The starting design was a 73-residue helical minibinder, modelled against a polyprenyl synthetase family protein from an Anaerolineae bacterium. Its second helix lay along a largely hydrophobic surface edged with arginines, while its third and fourth helices covered the adjoining patch. All structures and binding outcomes here are computed predictions, and none comes from an assay.

Target sequence: MTSLKDYFAQLIPQVEAEMRDVVNAPVWQNVQQPKWFNVMLNYHLGFADAAGIPAGHPAQINAGKRIRPLLVLLACEACGGDPRTALPAAAAVELLHNFSLIHDDIEDGDELRRGRLTLWKQWNIAQAINAGDAMFAQAHLALQRLADCGTPAERVVRALRVFDAMCVHLTIGNIGFELRDPR

Starting design: SSEEDLVEEIADEFDALQEFAVAVELILGKGKLSLKEVAKNFLEKLKKLDSDDFDETIEAVEEAIEEIEEEEQ

Predicted starting complex, target first:
């Protein structure tokens, strides 16, 4: 695969399908997320509007550039691997990124993101916090789906270690900013 | 083990490149390539896409390769 257009035509839709599968999966056997909570998650990811009407085409709703999952796929190819084996990891990275945006929008008081109301403005702060917390957990569930695709369990655990180390690093970065300028 | 050391090295060398580190950890146990070879392959792929979206990533990867090569001295 040699062009950005080819990646966006062939692989990114598969990453988005993986993200949808994770976000819309049952929470626990017979326990389903409330319909409006599913709407919030899909709205933030660009898969639906605020009324829960699905976007038939990603271009109808500004879902972002999906650059981060593309980096995962490119790195897999750079290792000599088939990028399709990394689809669960690409989805995990994108879900983590979108989790951070939910919390950033609350922390910064941002009412708009990519021309749409942010979750906390569209719904409320408490539900936006809940959505972010859920998406953080869903990012981890997405990464663990590597095991379902044939990745050995010990490799999945090592990938989780790297993934969670980065989650901690992102938190330290936020703390470090405050410590450097606590005036 | 050498694989655990390599994961830690990836995290240190590619501080802002979590996507690269996750993918390398996924594949490295099956691959025959060194960290430096993978980083050079990744850099080549990014440059071939010819998009400004990757400018910061390209700089980070170039920096990481230089650090790896310096440590080999």
């Amino acid at each position: 695969m040699t062009s950005l257009k080819d990646y966006f035509a062939q692989l990114i839709p598969q990453v988005e399908a993986e993200m949808r599968d994770v976000v819309n999966a049952p929470v626990w056997q017979n326990v389903q997320q409330p319909k409006w909570f599913n709407v919030m998650l899909n709205y933030h990811l660009g898969f639906a509007d605020a009324a829960g009407i699905p976007a038939g085409h990603p271009a109808q709703i500004n879902a972002g550039k999906r650059i981060r999952p593309l980096l995962v796929l490119l790195a897999c190819e750079a290792c000599g691997g088939d990028p399709r084996t990394a689809l669960p990891a690409a989805a995990a990275v994108e879900l983590l990124h979108n989790f951070s945006l939910i919390h950033d929008d609350i922390e910064d008081g941002d009412e708009l993101r990519r021309g749409r109301l942010t979750l906390w403005k569209q719904w409320n702060i408490a539900q936006a916090i809940n959505a972010g917390d859920a998406m953080f957990a869903q990012a981890h569930l997405a990464l663990q789906r590597l095991a379902d695709c044939g990745t050995p369990a010990e490799r999945v655990v090592r990938a989780l270690r790297v993934f969670d180390a980065m989650c901690v690093h992102l938190t330290i970065g936020n703390i470090g900013f405050e410590l450097r300028d606590p005036r | 083990s050498s694989e655990e050391d390599l994961v830690e090295e990836i995290a240190d060398e590619f501080d802002a490149l979590q996507e690269f580190a996750v993918a390398v950890e996924l594949i490295l146990g099956k691959g025959k390539l060194s960290l430096k070879e993978v980083a050079k392959n990744f850099l080549e792929k990014l440059k071939k896409l010819d998009s400004d979206d990757f400018d910061e990533t390209i700089e980070a990867v170039e920096e990481a390769i230089e650090e790896i090569e310096e440590e080999e001295q």

On the binder's second helix, Glu19 and Glu25 formed salt bridges with the target's Arg68 and Arg158, respectively. Further along, binder Phe42, Leu49 and Phe54 covered a greasy stretch that included target Leu4, Leu71 and Leu74. Each mutant was built on the best design so far, called the template, and compared with it. Replacements always refer to the binder.

The mutant p.Glu25Gln/p.Ile27Ala scored level with the starting design, which remained the template. Gln25 touched the target's Val162 but gave up the glutamate's salt bridge to Arg158 and its other contacts. The smaller Ala27 kept target Cys79 and lost Cys76. Either these contacts mattered little or the replacements offset each other.

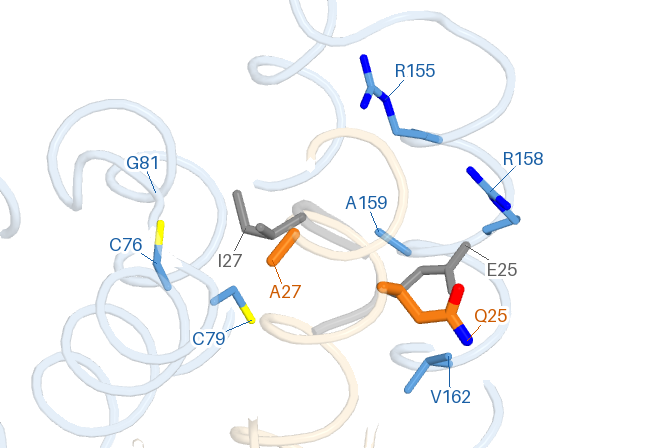
p.Glu25Gln/p.Ile27Ala near target Cys79, Arg158 and Val162, with old side chains in gray, new ones in orange and target residues in blue. Throughout, dashed lines are the polar contacts of just the one model drawn; a bond that most other predictions lack is treated as absent in the text.

With p.Ile27Ala/p.Gly29Pro, the design was predicted to bind better, and it became the template. This time Ala27 reached both target cysteines, while Pro29 only grazed Cys79 and Arg155. Binder Leu28 gained a backbone hydrogen bond to Arg155, and binder Thr57 met target Leu71. Proline restricts a backbone that glycine leaves flexible, so it may have steadied the loop, though it was not tested alone.

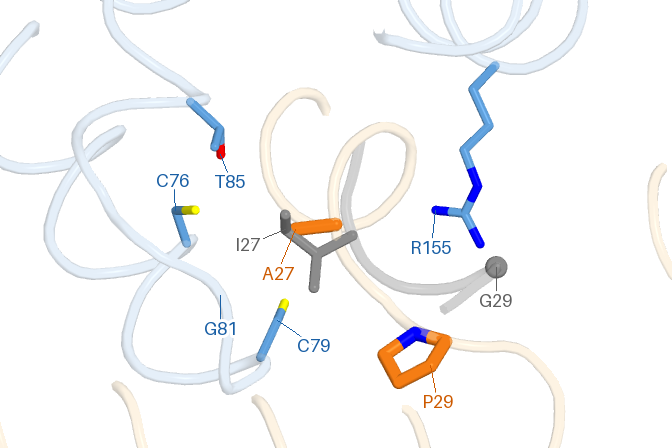
p.Ile27Ala/p.Gly29Pro beside target Cys76, Cys79 and Arg155.

Next, p.Val24Ala/p.Glu25Gln scored below the new template. Position 24 only brushed target Cys79 with either side chain. Gln25 lost the Arg158 salt bridge and made a backbone hydrogen bond to target Arg155, while binder Leu26 and Leu28 lost theirs. That disturbance at the end of the helix may have been costly, but it could not be assigned to one replacement.

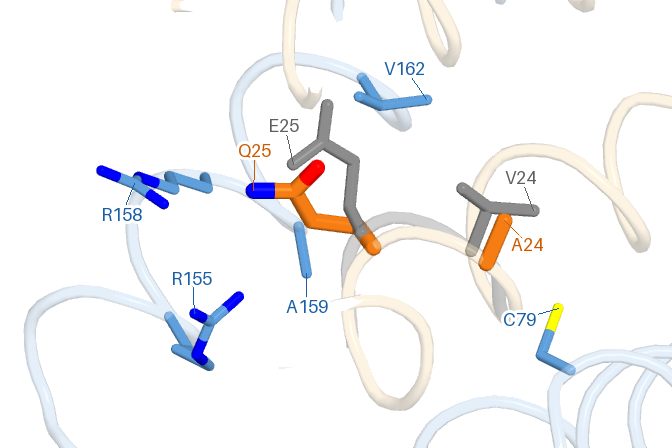
p.Val24Ala/p.Glu25Gln with target Cys79, Arg155 and Arg158.

The combination p.Val24Ala/p.Lys45Ile was predicted to bind worse. Ile45 lay against target Leu74, Glu77 and Ala78 but could not reproduce the lysine's salt bridge to Glu77. Losing that charge pair was one plausible cause. Ala24 had now appeared in two lower-scoring mutants, however, so the valine may have mattered despite its faint contact.

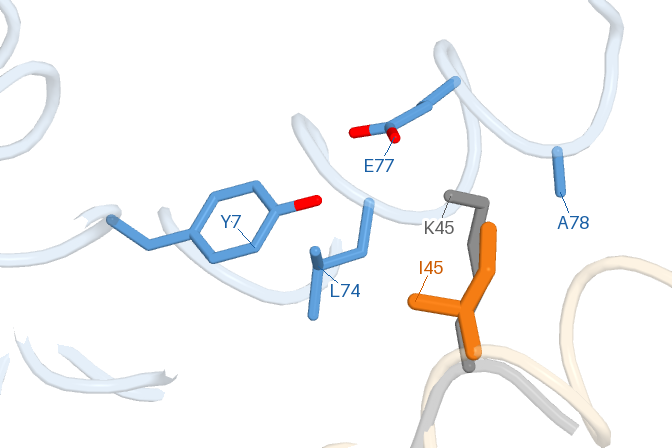
p.Lys45Ile among target Leu74, Glu77 and Ala78.

For p.Gln18Tyr/p.Glu19Asp, predicted binding was worse. Gln18 had hydrogen-bonded to the backbone of target Phe163, whereas Tyr18 settled against Val93, Leu96 and Met166 without that bond. Asp19, one carbon shorter than glutamate, no longer reached target Arg68 or Leu71. Binder Asp15 took over the pairing with Arg68, which apparently was not enough to compensate.

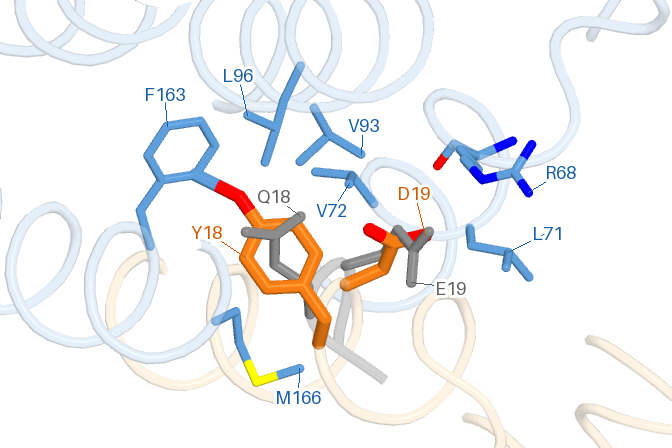
p.Gln18Tyr/p.Glu19Asp near target Arg68, Val93, Phe163 and Met166.

The mutant p.Phe20Val/p.Ala21Met also scored below the template. Val20 sat closer to target Ala75 than the phenylalanine had, while the longer Met21 merely skimmed Val162. The binder shifted as a whole, and its Glu19 came away from target Leu71 and Val72. Changing the bulk at these neighbouring positions may have unseated the helix.

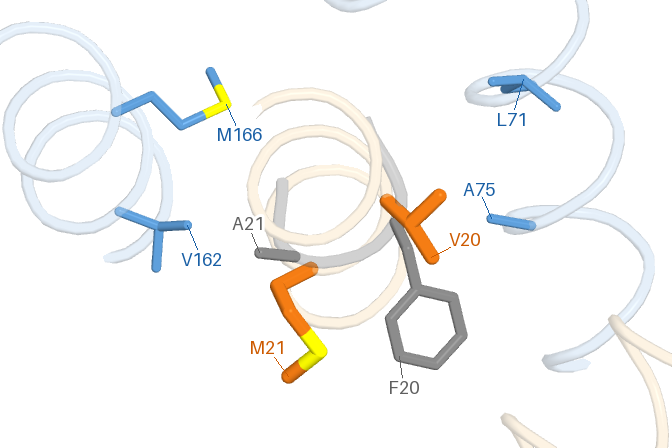
p.Phe20Val/p.Ala21Met facing target Ala75, Val162 and Met166.

Combining p.Glu25Thr/p.Phe42Asp gave a design predicted to bind far worse. It could not be placed reliably on the target, so its new contacts were unknown. Phe42 had covered target Leu74 and Ala75, where a charged aspartate would be hard to bury. Threonine, branched close to the backbone, also suits a helix less well than glutamate. Either could have contributed.

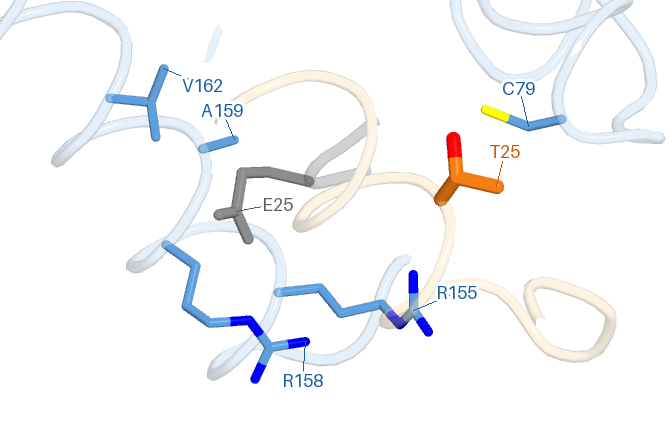
p.Glu25Thr, laid onto the template's pose, near target Arg158, Ala159 and Val162.

With p.Glu25Met/p.Ala27Val, the score was essentially unchanged, and the template stayed. Met25 rested on target Arg158 and Val162 with no salt bridge. Val27 kept Cys79, lost Cys76 and added a backbone hydrogen bond to Arg155. The result suggested that a long neutral side chain could serve at position 25, by lying along the arginine's hydrocarbon stem.

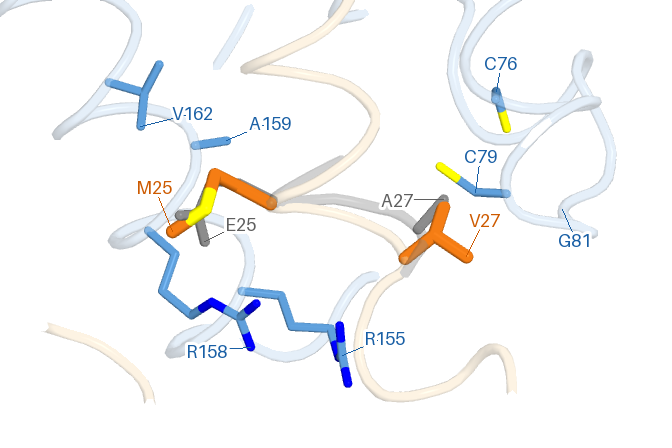
p.Glu25Met/p.Ala27Val with target Cys79, Arg155, Arg158 and Val162.

The pair p.Ile10Lys/p.Leu28Ala was predicted to bind worse. Lys10 reached target Ile175, where the isoleucine had made no consistent contact. Ala28 lost the backbone hydrogen bond to target Arg155. Since alanine has the same backbone groups as leucine, the loop had probably moved. Removing two hydrophobic side chains might also have loosened the binder's own fold.

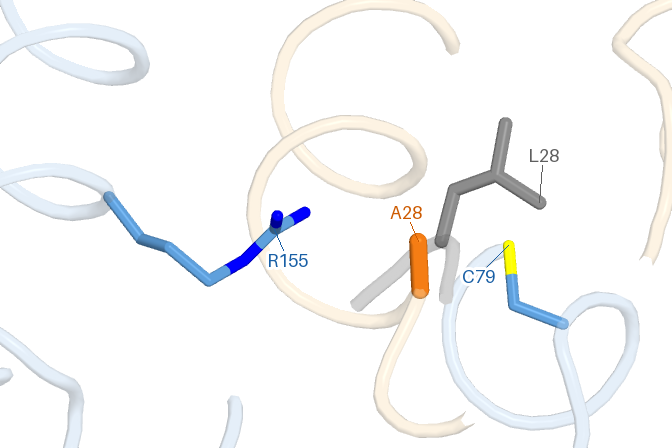
p.Leu28Ala beside target Cys79 and Arg155.

The mutant p.Gln18Met/p.Pro29Lys scored far below the template. Met18 kept target Met166 but lost both the packing and the hydrogen bond with Phe163. Lys29 lay against target Arg155, putting a positive charge beside another and removing the proline's restraint on the loop. Both changes offered plausible reasons for the drop.

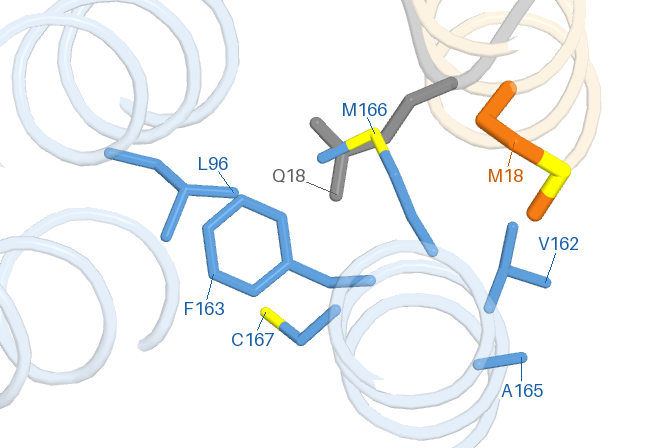
p.Gln18Met near target Phe163 and Met166.

Predicted binding was worse for p.Gln18Glu/p.Thr57Asn. Glutamate is nearly the shape of glutamine but lacks the amide that can donate a hydrogen bond, and Glu18 held target Met166 while losing Phe163. Asn57 touched target Leu71 as the threonine had. Elsewhere, binder Glu19 lost Leu71 and binder Leu49 lost target Leu74, so the cost may have been spread across the interface.

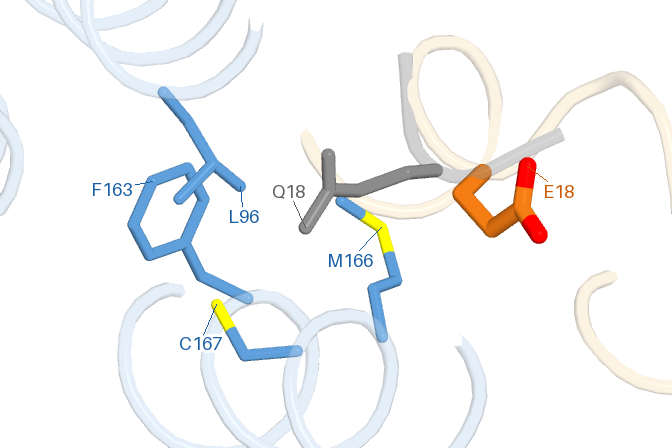
p.Gln18Glu with target Leu96, Phe163 and Met166.

The replacements p.Gln18Leu/p.Glu19Trp left the design scoring below the template. Leu18 still touched target Phe163 and Met166, and Trp19 covered the same residues as the glutamate. What disappeared was the hydrogen bond to Phe163 and the salt bridge to Arg68. Hydrophobic contact alone seemed a poor substitute for these polar interactions.

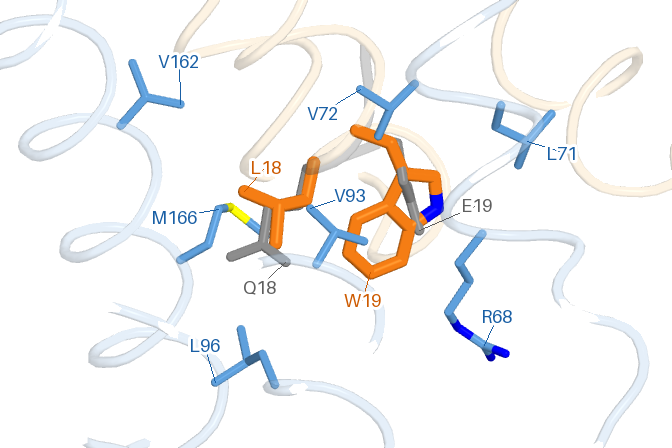
p.Gln18Leu/p.Glu19Trp against target Arg68, Leu71, Val72 and Met166.

The mutant p.Asn41Pro/p.Asp53Met was predicted to bind far worse. Pro41 stayed against target Ala78 but lost the asparagine's hydrogen bond to its backbone, and a proline within the third helix was likely to distort it. Consistent with that, nearby binder Leu33 and Val38 lost contacts. Met53 gained target Leu4 while giving up the salt bridge to Lys65.

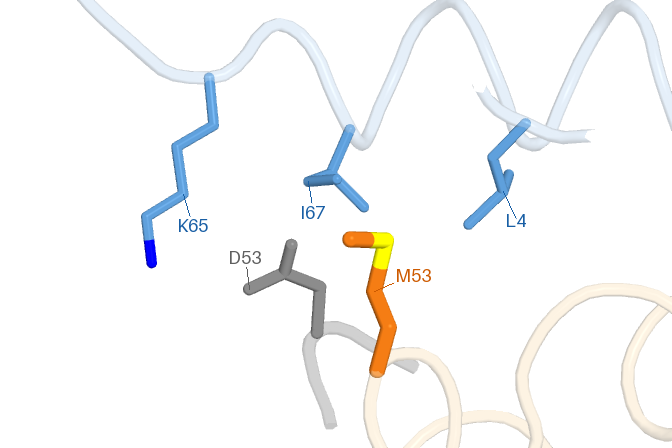
p.Asp53Met among target Leu4, Lys65 and Ile67.

With p.Glu19Gln/p.Phe54Gln, the score fell far below the template's, and no dependable binding position emerged. Phe54 had filled a hydrophobic patch formed by target Leu4, Ile67, Leu70 and Leu71, a poor setting for a polar amide. Gln19 kept the glutamate's length but lacked the charge to pair with target Arg68. The two effects could not be separated.

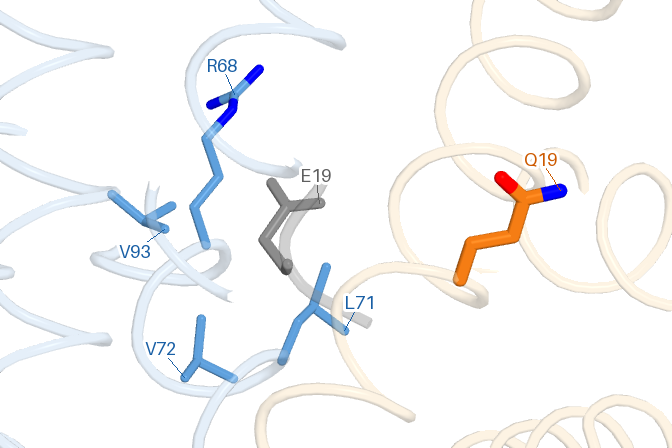
p.Glu19Gln, laid onto the template's pose, near target Arg68, Leu71, Val72 and Val93.

The combination p.Ala23Gly/p.Glu25Gln was predicted to bind far better, and it became the template. Gly23 only brushed target Val72 and Ala75, and Gln25 lay on Arg158 and Ala159 without a salt bridge. The gains came on the binder's first helix, where Glu4 packed against Arg158 and both Asp5 and Glu8 formed salt bridges with it. Removing a methyl group may have let the second helix reseat, while the neutral glutamine left Arg158 free for other partners. Gln25 had brought no improvement in earlier pairings, so the gain probably depended on Gly23, alone or in combination.

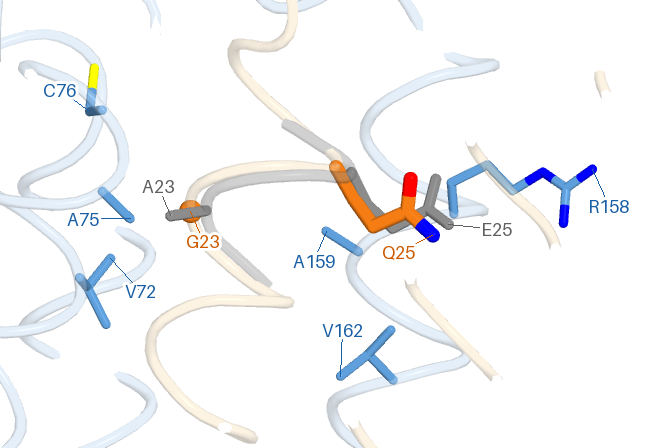
p.Ala23Gly/p.Glu25Gln facing target Val72, Ala75, Arg158 and Ala159.

Against this template, p.Ala21Met/p.Lys45Val scored far lower, and its placement on the target was too uncertain to interpret. Ala21 had fitted against target Val162, where methionine may have been too bulky. Valine could not replace the salt bridge from Lys45 to target Glu77. Both ideas agreed with earlier mutants at these positions, though neither replacement was isolated.

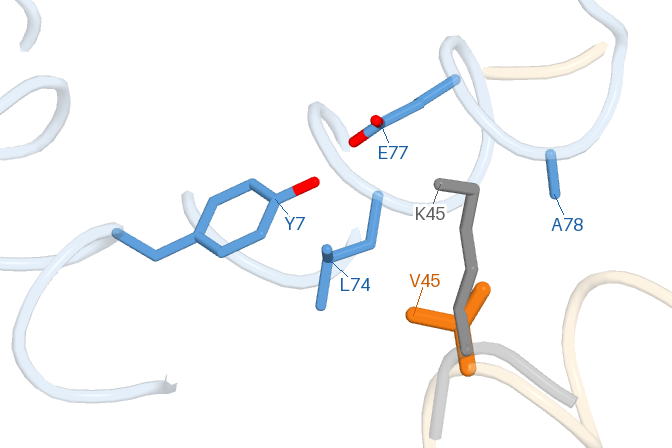
p.Lys45Val beside target Leu74, Glu77 and Ala78.

The best design overall was therefore p.Ala23Gly/p.Glu25Gln/p.Ile27Ala/p.Gly29Pro. It was predicted to bind far better than the starting design, with a confidently modelled interface.

Final design: SSEEDLVEEIADEFDALQEFAVGVQLALPKGKLSLKEVAKNFLEKLKKLDSDDFDETIEAVEEAIEEIEEEEQ

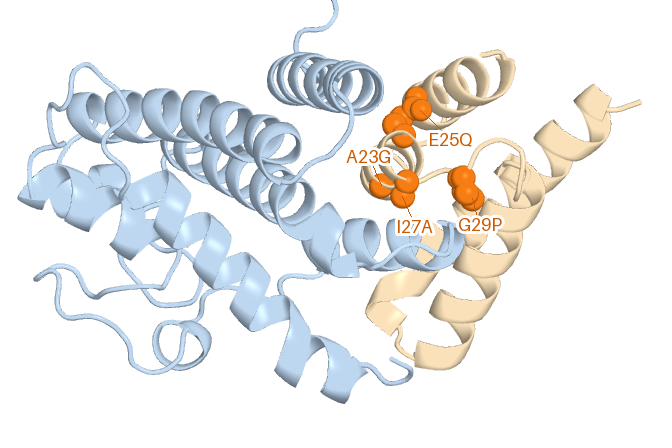
The final complex, with the target in pale blue, the binder in pale orange and side chains that differ from the start as orange spheres.

Because replacements came in pairs, the lessons for single positions remained inferences. The predictions favored a second helix with small residues facing the target: alanine at 21 against Val162, glycine at 23 over Val72 and Ala75, and alanine at 27 against Cys76 and Cys79, where valine also seemed tolerable. Alongside Gly23, they favored neutral Gln25, with acidic residues on the first helix pairing with target Arg158 and Arg161. Binder Val24, Leu28 and Pro29 appeared worth keeping near target Cys79 and Arg155.

The predictions also favored hydrophobic binder Phe42, Leu49 and Phe54 over the target's leucine-rich patch, bordered by matched polar groups: binder Glu19 with target Arg68, Lys45 with Glu77, Asp53 with Lys65, and Asn41 with the backbone of Ala78. Glutamine was preferred at 18 near target Met166, although its hydrogen bond to Phe163 was not evident in the final model. The changes to avoid, by these predictions, were polar replacements for Phe42 and Phe54, loss of the bordering charge pairs, extra bulk at 21, proline within the third helix and a positive charge beside target Arg155.